# Fitting a minibinder to a mixed aromatic and basic surface

A surface that mixes aromatic rings with positive charges poses a problem of balance: a binder must cover the nonpolar patches while compensating the polar groups it strips of water. Such a site was presented by the RNA polymerase alpha subunit C-terminal domain-containing protein of Desulfitobacterium metallireducens. All structures and binding outcomes here came from computation rather than experiment.

Target sequence: MGLVEEDNEWEESCSMVIEGKATRFICDLCQKEYSTREAAEKCQEWCQRFVDSPNLTNLKLSPRVFNALYRAKIYTVSDLKKHSEEELLVIEGFGRKSVLEVREKLKQYEEVL

Starting binder sequence: QLSEEERRKELIKELQKELEIAKELREILGNDEDVDFQVDIMEETFEDFVENKDSNEVLEDYLYLVPFIVNRMLQRVLARQ

The two are predicted to dock like this:
Amino acid sequence: MGLVEEDNEWEESCSMVIEGKATRFICDLCQKEYSTREAAEKCQEWCQRFVDSPNLTNLKLSPRVFNALYRAKIYTVSDLKKHSEEELLVIEGFGRKSVLEVREKLKQYEEVL
Amino acid sequence: QLSEEERRKELIKELQKELEIAKELREILGNDEDVDFQVDIMEETFEDFVENKDSNEVLEDYLYLVPFIVNRMLQRVLARQ
């Protein structure tokens, strides 16, 4: 008396519709989703910079000054403080008025704590 | 692989989406001068980058900042509930 296998696995749908899940990678610091791990890791590196030092919107800079700093790859208060005022003067679109604005806004930001 | 022009359109579209979310969160957070100023600066900065035809690299770098700020605003909204 042998074993009897009765299995109704032939009830599987013949449909070509398959429920799939796309793998998503998430930056845990801003919750943005990416299709690749590398993109999410790059986003996390950026977000970590903003965790480690206040981003420049905290200084309430004029859009012109903000944009000139961004084009020069100055993204955070820490980045900004690494530059002397003489070094800032060589930034394209940055003159004495822009340097004075930065000086005043940094002073105001630090006074508020 | 997208052309540089197609990539620029996608970057602009994504930034516009994030800024719209920021404006909605500003409405929910109410009269907060710091939030109002931050959202205004982000929008004015974006418009200037687009008008000055700044590179896709600049827009990409900016696309890392805006979602970070939006997430912080969202967390403040959720904490009020």

The 81-residue binder met the target mainly through its second and third helices. Each variant carried one or more replacements in the binder and was compared with the reference, the best design up to that point.

## 1. D61A

The D61A variant was predicted to be a better binder than the starting design and became the reference. In helix 3, Asp61 had lain against the target's Trp46 and Tyr75, forming a salt bridge with Lys73 and hydrogen bonds with Tyr70 and Tyr75. Alanine gave up these bonds but packed against all three rings. Burying a carboxylate among aromatics may have cost more than its bonds repaid.

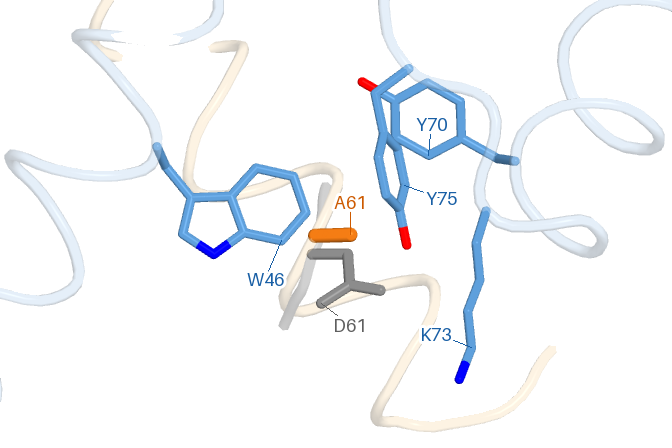
D61A beside target Trp46, Tyr70, Lys73 and Tyr75, with the old side chain gray, the new one orange and target residues blue. In every panel, a dashed line is a polar contact in that particular model; some don't hold up in repeat predictions, and the text doesn't count them.

## 2. I41M, F49V, D54N and L63E

This variant was expected to lose affinity and was set aside. Met41 packed more fully against the target's Thr57 and Leu61 and reached Phe66, while Glu63 only grazed its Lys32. However, Val49 surrendered phenylalanine's packing on target Phe66, Asn67 and Tyr70, and Asn54 reduced a salt bridge with target Arg71 to a hydrogen bond. Either loss could have outweighed the gains.

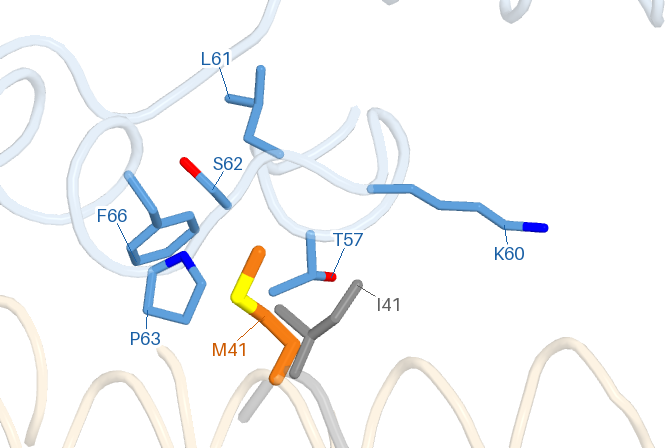
I41M near target Thr57, Leu61, Pro63 and Phe66.

## 3. E44D and L65K

Once E44D and L65K were made, the modelled grip was far looser, with no reliable bound structure. Glu44 had only brushed the target's Pro63, whereas Leu65 had rested on its Phe50 and Asn55. A charge at that largely nonpolar contact was the likelier cause, although neither replacement was tested alone.

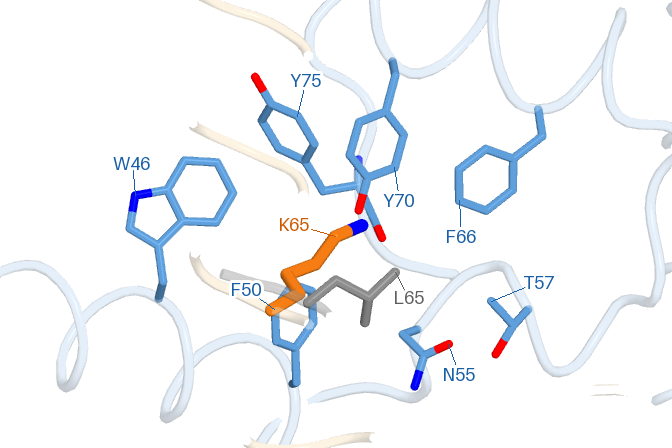
L65K laid onto the reference pose, near target Phe50, Asn55 and Tyr70.

## 4. F49Y, V58I, L65I and F68N

According to the model, these replacements greatly diminished binding and left the binder's placement uncertain. All altered packing residues, but F68N was the most drastic chemically, substituting a small amide for the ring that covered the target's Cys47, Phe50 and Val51. Its share of the loss could not be separated.

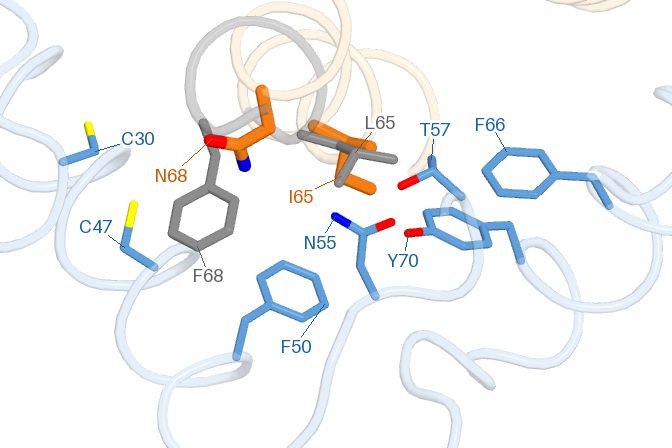
L65I and F68N near target Cys47, Phe50, Asn55 and Tyr70.

## 5. D54F and E57G

With D54F and E57G, the predicted verdict was severe impairment, again without a dependable pose. Asp54, in the loop before helix 3, had paired with the target's Arg71, and Glu57 with its Lys73. Neither new residue could form a salt bridge, and glycine may also have weakened the helix.

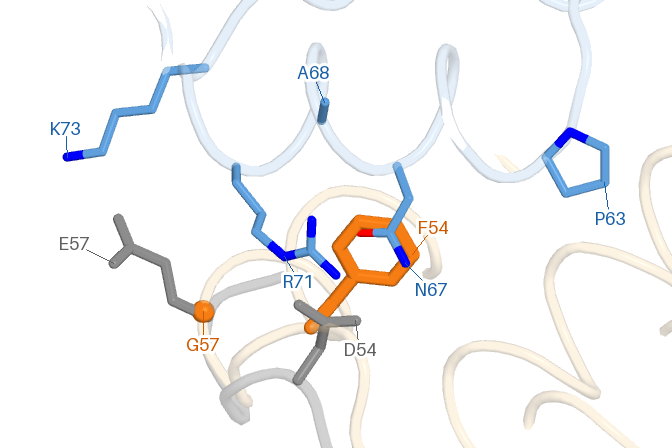
D54F and E57G laid onto the reference pose, near target Arg71 and Lys73.

## 6. V58T

The V58T variant was computed to be a worse binder than the reference. Val58 of helix 3 had packed against the target's Arg71, whereas the similarly shaped but more polar threonine only skimmed Arg71 and Tyr70. The binder's Asp34 also lost its salt bridge with target Lys60. Exchanging a methyl for a hydroxyl apparently carried a cost where the methyl was used for packing.

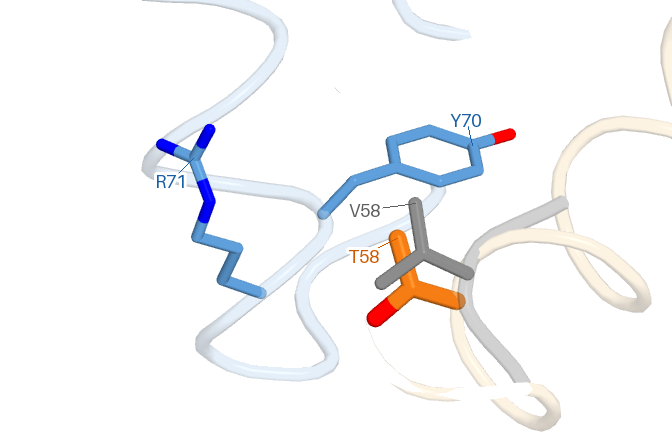
V58T beside target Tyr70 and Arg71.

## 7. I41L

The I41L variant was predicted to keep the affinity of the reference and was not adopted. In helix 2, isoleucine had made only glancing contact with the target's Thr57 and Leu61, while leucine settled on Thr57, Pro63 and Phe66. Contact with target Arg71 passed from the binder's Val58 to Phe49. The fuller packing brought no net benefit.

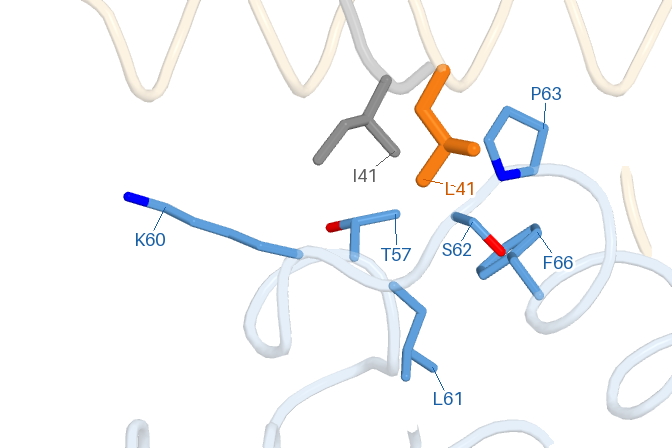
I41L near target Thr57, Leu61, Pro63 and Phe66.

## 8. K9A and Y62L

Once K9A and Y62L were made, the binder was expected to grip more tightly, and it became the reference. Position 9, in helix 1, made no lasting target contact. Leu62 only brushed the target's Tyr70, where tyrosine had packed on both Phe66 and Tyr70. Meanwhile, the binder's Phe37, Ile41 and Thr45 gained contacts with target Thr57, Phe66 and Asn67, respectively. The smaller side chain may have let helix 2 seat better, though K9A could also have contributed.

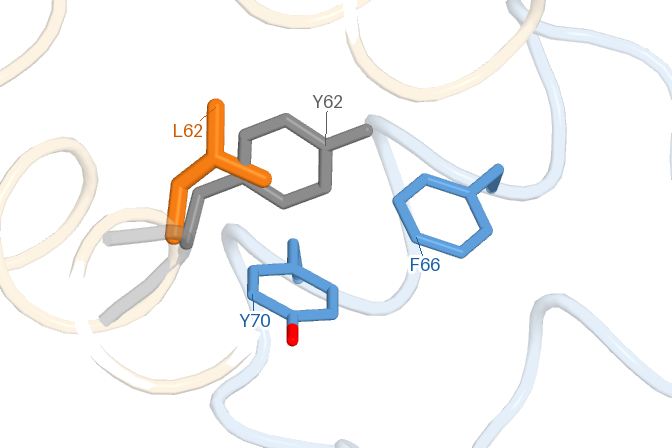
Y62L beside target Phe66 and Tyr70.

## 9. Y64H

From what the model indicated, Y64H likely had little effect on binding, and the reference stood. The smaller ring in helix 3 kept its packing on the target's Cys43 and Trp46 but no longer reached Lys42, suggesting that this contact was dispensable.

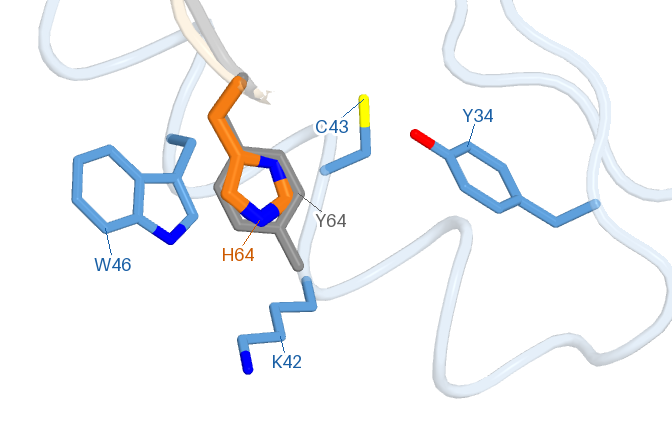
Y64H near target Lys42, Cys43 and Trp46.

## 10. L65M

For L65M, the computed verdict was impairment. Methionine retained leucine's contacts with the target's Phe50, Asn55 and Tyr70 and added Thr57 and Phe66. The contacts did not explain the loss, though immobilizing a more flexible side chain may have carried a cost.

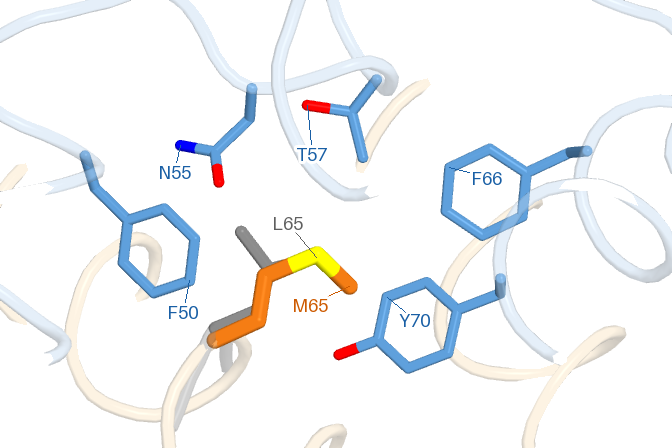
L65M among target Phe50, Asn55, Thr57, Phe66 and Tyr70.

## 11. D54N and L65Y

This variant was predicted to be a far worse binder than the reference. Asn54 still lay against the target's Arg71 but formed no salt bridge. Tyr65 hydrogen-bonded to target Thr57 and lost Tyr70, while the binder's Phe37 and Gln38 lost their hold on Thr57. The larger ring may have displaced these partners, compounding the loss of charge.

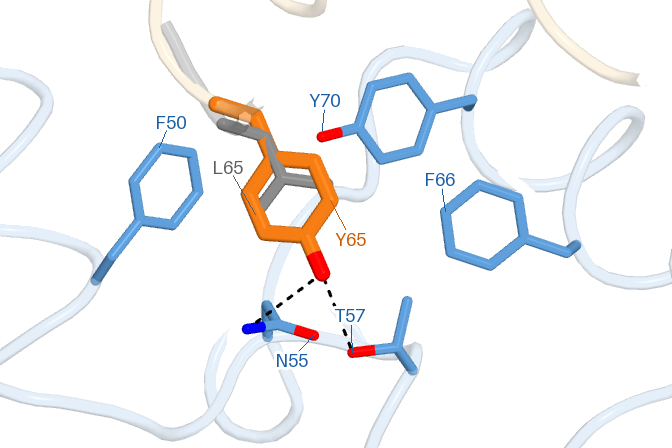
L65Y among target Phe50, Asn55, Thr57 and Tyr70.

## 12. V58T

Made on the newer reference, V58T was expected to leave affinity about unchanged and was not kept. Val58 now only grazed the target's Arg71, and threonine made no lasting contact. Unlike in variant 6, there was apparently little packing to lose.

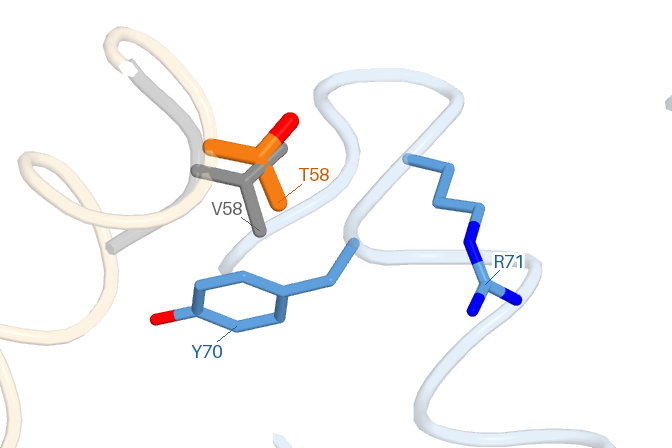
V58T near target Tyr70 and Arg71.

## 13. Y64M and N71Y

With Y64M and N71Y, the modelled grip was about as tight as before, so the reference remained. Met64 preserved packing on the target's Cys43 and Trp46 without a ring. Tyr71 exchanged asparagine's hydrogen bond to the target's Leu29 backbone for packing along Leu29, Cys30 and Gln31. The binder's Arg72 took over that bond, perhaps compensating.

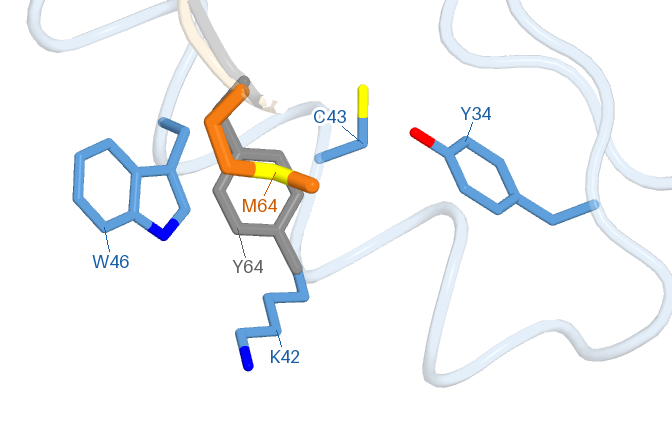
Y64M near target Lys42, Cys43 and Trp46.

## 14. D54M and Y64M

According to the model, D54M with Y64M sharply diminished binding. Met54 touched the target's Arg71 but could not pair with its charge. Met64 lay on target Trp46, Cys47 and Phe50, and helix 2 lost contacts with target Thr57. Since Y64M had been tolerated in variant 13, suspicion fell mainly on the missing carboxylate.

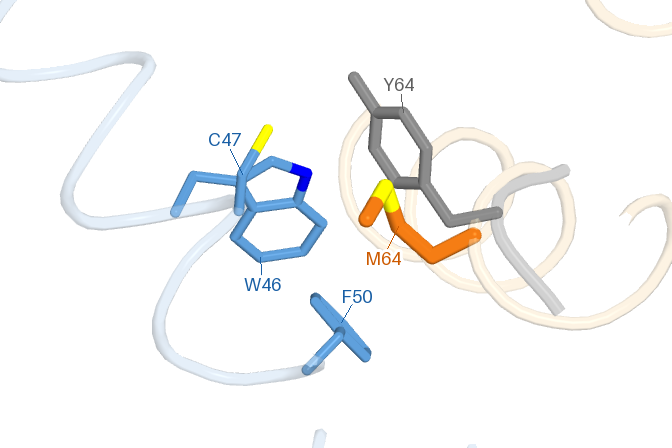
Y64M near target Trp46, Cys47 and Phe50, with the reference binder laid onto the new pose.

## 15. F37L, T45V, F49P and N71T

The predicted verdict for this set was severe impairment, with a shifted pose. Leu37 traded the target's Thr57 for Pro63, Val45 lacked the hydroxyl that had bonded to its Asn67, and Pro49 and Thr71 made no lasting contact. Proline may also have distorted helix 2, but no single cause could be assigned.

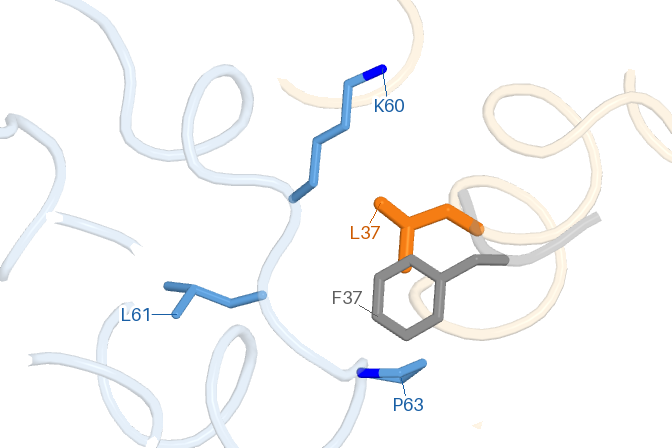
F37L near target Lys60, Leu61 and Pro63, with the reference binder laid onto the new pose.

## 16. Q38F and N71I

This variant was computed to be a worse binder than the reference. Phe38 packed on the target's Thr57 but could not reproduce glutamine's hydrogen bond. Ile71 lost both the bond to the target's Leu29 backbone and the packing on Cys30. Nonpolar side chains had apparently removed useful polar contacts without adequate return.

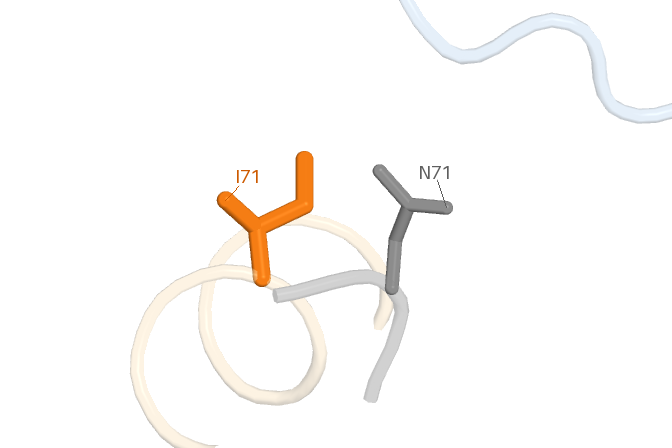
N71I, with the reference binder laid onto the new pose and no target residue close enough to be drawn.

## 17. I69L

The I69L variant was expected to retain the affinity of the reference and was not adopted. Isoleucine in helix 3 had packed on the target's Thr57, whereas leucine only brushed Thr57 and Asn55. Close packing here seemed to matter little.

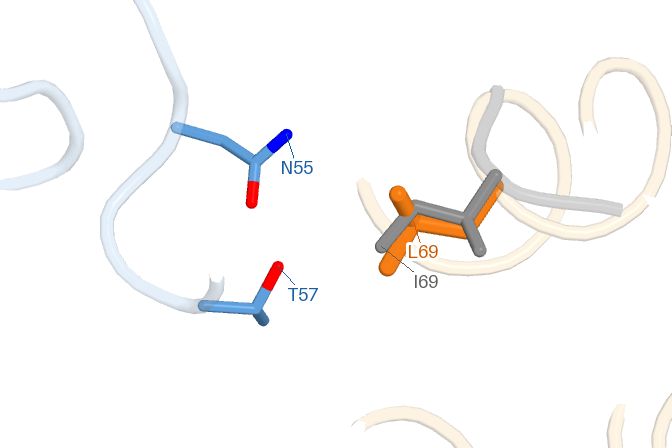
I69L near target Asn55 and Thr57.

## 18. K23E, I41L, Y64H and P67I

Once these replacements were made, the binder was predicted to grip more tightly, and all were kept. Leu41 retained packing on the target's Thr57, Pro63 and Phe66, His64 on its Cys43 and Trp46, and Ile67 on its Cys30 and Lys32. The binder's Glu60 gained contact with target Lys42, while Glu14 lost its salt bridge with target Lys32.

Because I41L and Y64H had each been neutral alone, the gain may have come from the other replacements or from the combination. Removing proline could have steadied helix 3, and Glu23, although outside the interface, made the binder more negative toward a basic site.

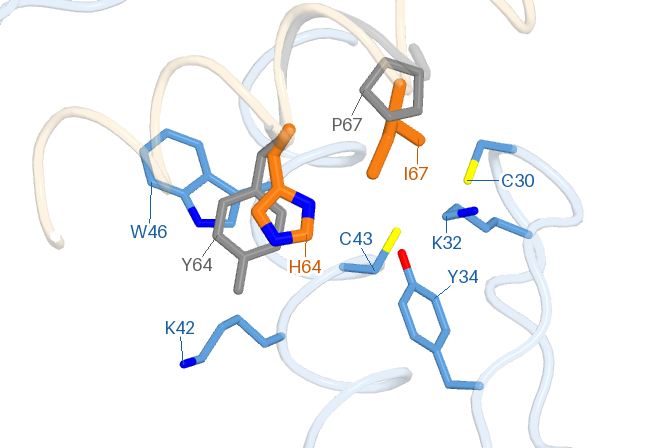
Y64H and P67I near target Cys30, Lys32, Lys42, Cys43 and Trp46.

## What the target asks of a binder

Variant 18 was the best design overall, with a confidently modelled interface and far better predicted binding than the start. It carried K9A, K23E, I41L, D61A, Y62L, Y64H and P67I.

Final binder sequence: QLSEEERRAELIKELQKELEIAEELREILGNDEDVDFQVDLMEETFEDFVENKDSNEVLEALLHLVIFIVNRMLQRVLARQ

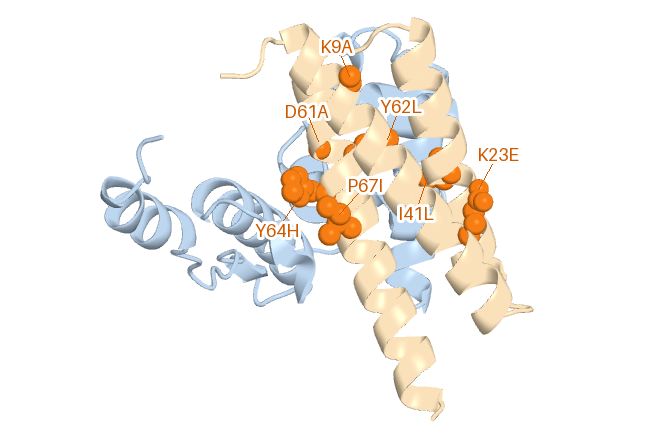
The final complex, with the target pale blue, the binder pale orange and side chains that differ from the start as orange spheres.

The predictions favored a largely nonpolar core on helix 3: a small Ala61 against the target's Trp46, Tyr70 and Tyr75, Leu65 against its Phe50, and Phe68 over its Cys47, Phe50 and Val51. The best design also had leucine at 62 and isoleucine at 67, while position 64 accepted tyrosine, histidine or, in one pairing, methionine.

On helix 2, they favored leucine or isoleucine at 41, Phe49 against target Tyr70, and hydrogen bonds from Gln38 and Thr45 to target Thr57 and Asn67. Around this core, the binder's Asp34, Asp54, Glu57 and Glu60 paired with the target's Lys60, Arg71, Lys73 and Lys42, respectively.

The changes to avoid were a carboxylate at 61 and any replacement of Asp54, Leu65 or Phe49. Every variant altering one of these last three was predicted to bind worse, although only L65M was tested alone. Additional contacts did not by themselves ensure better predicted binding.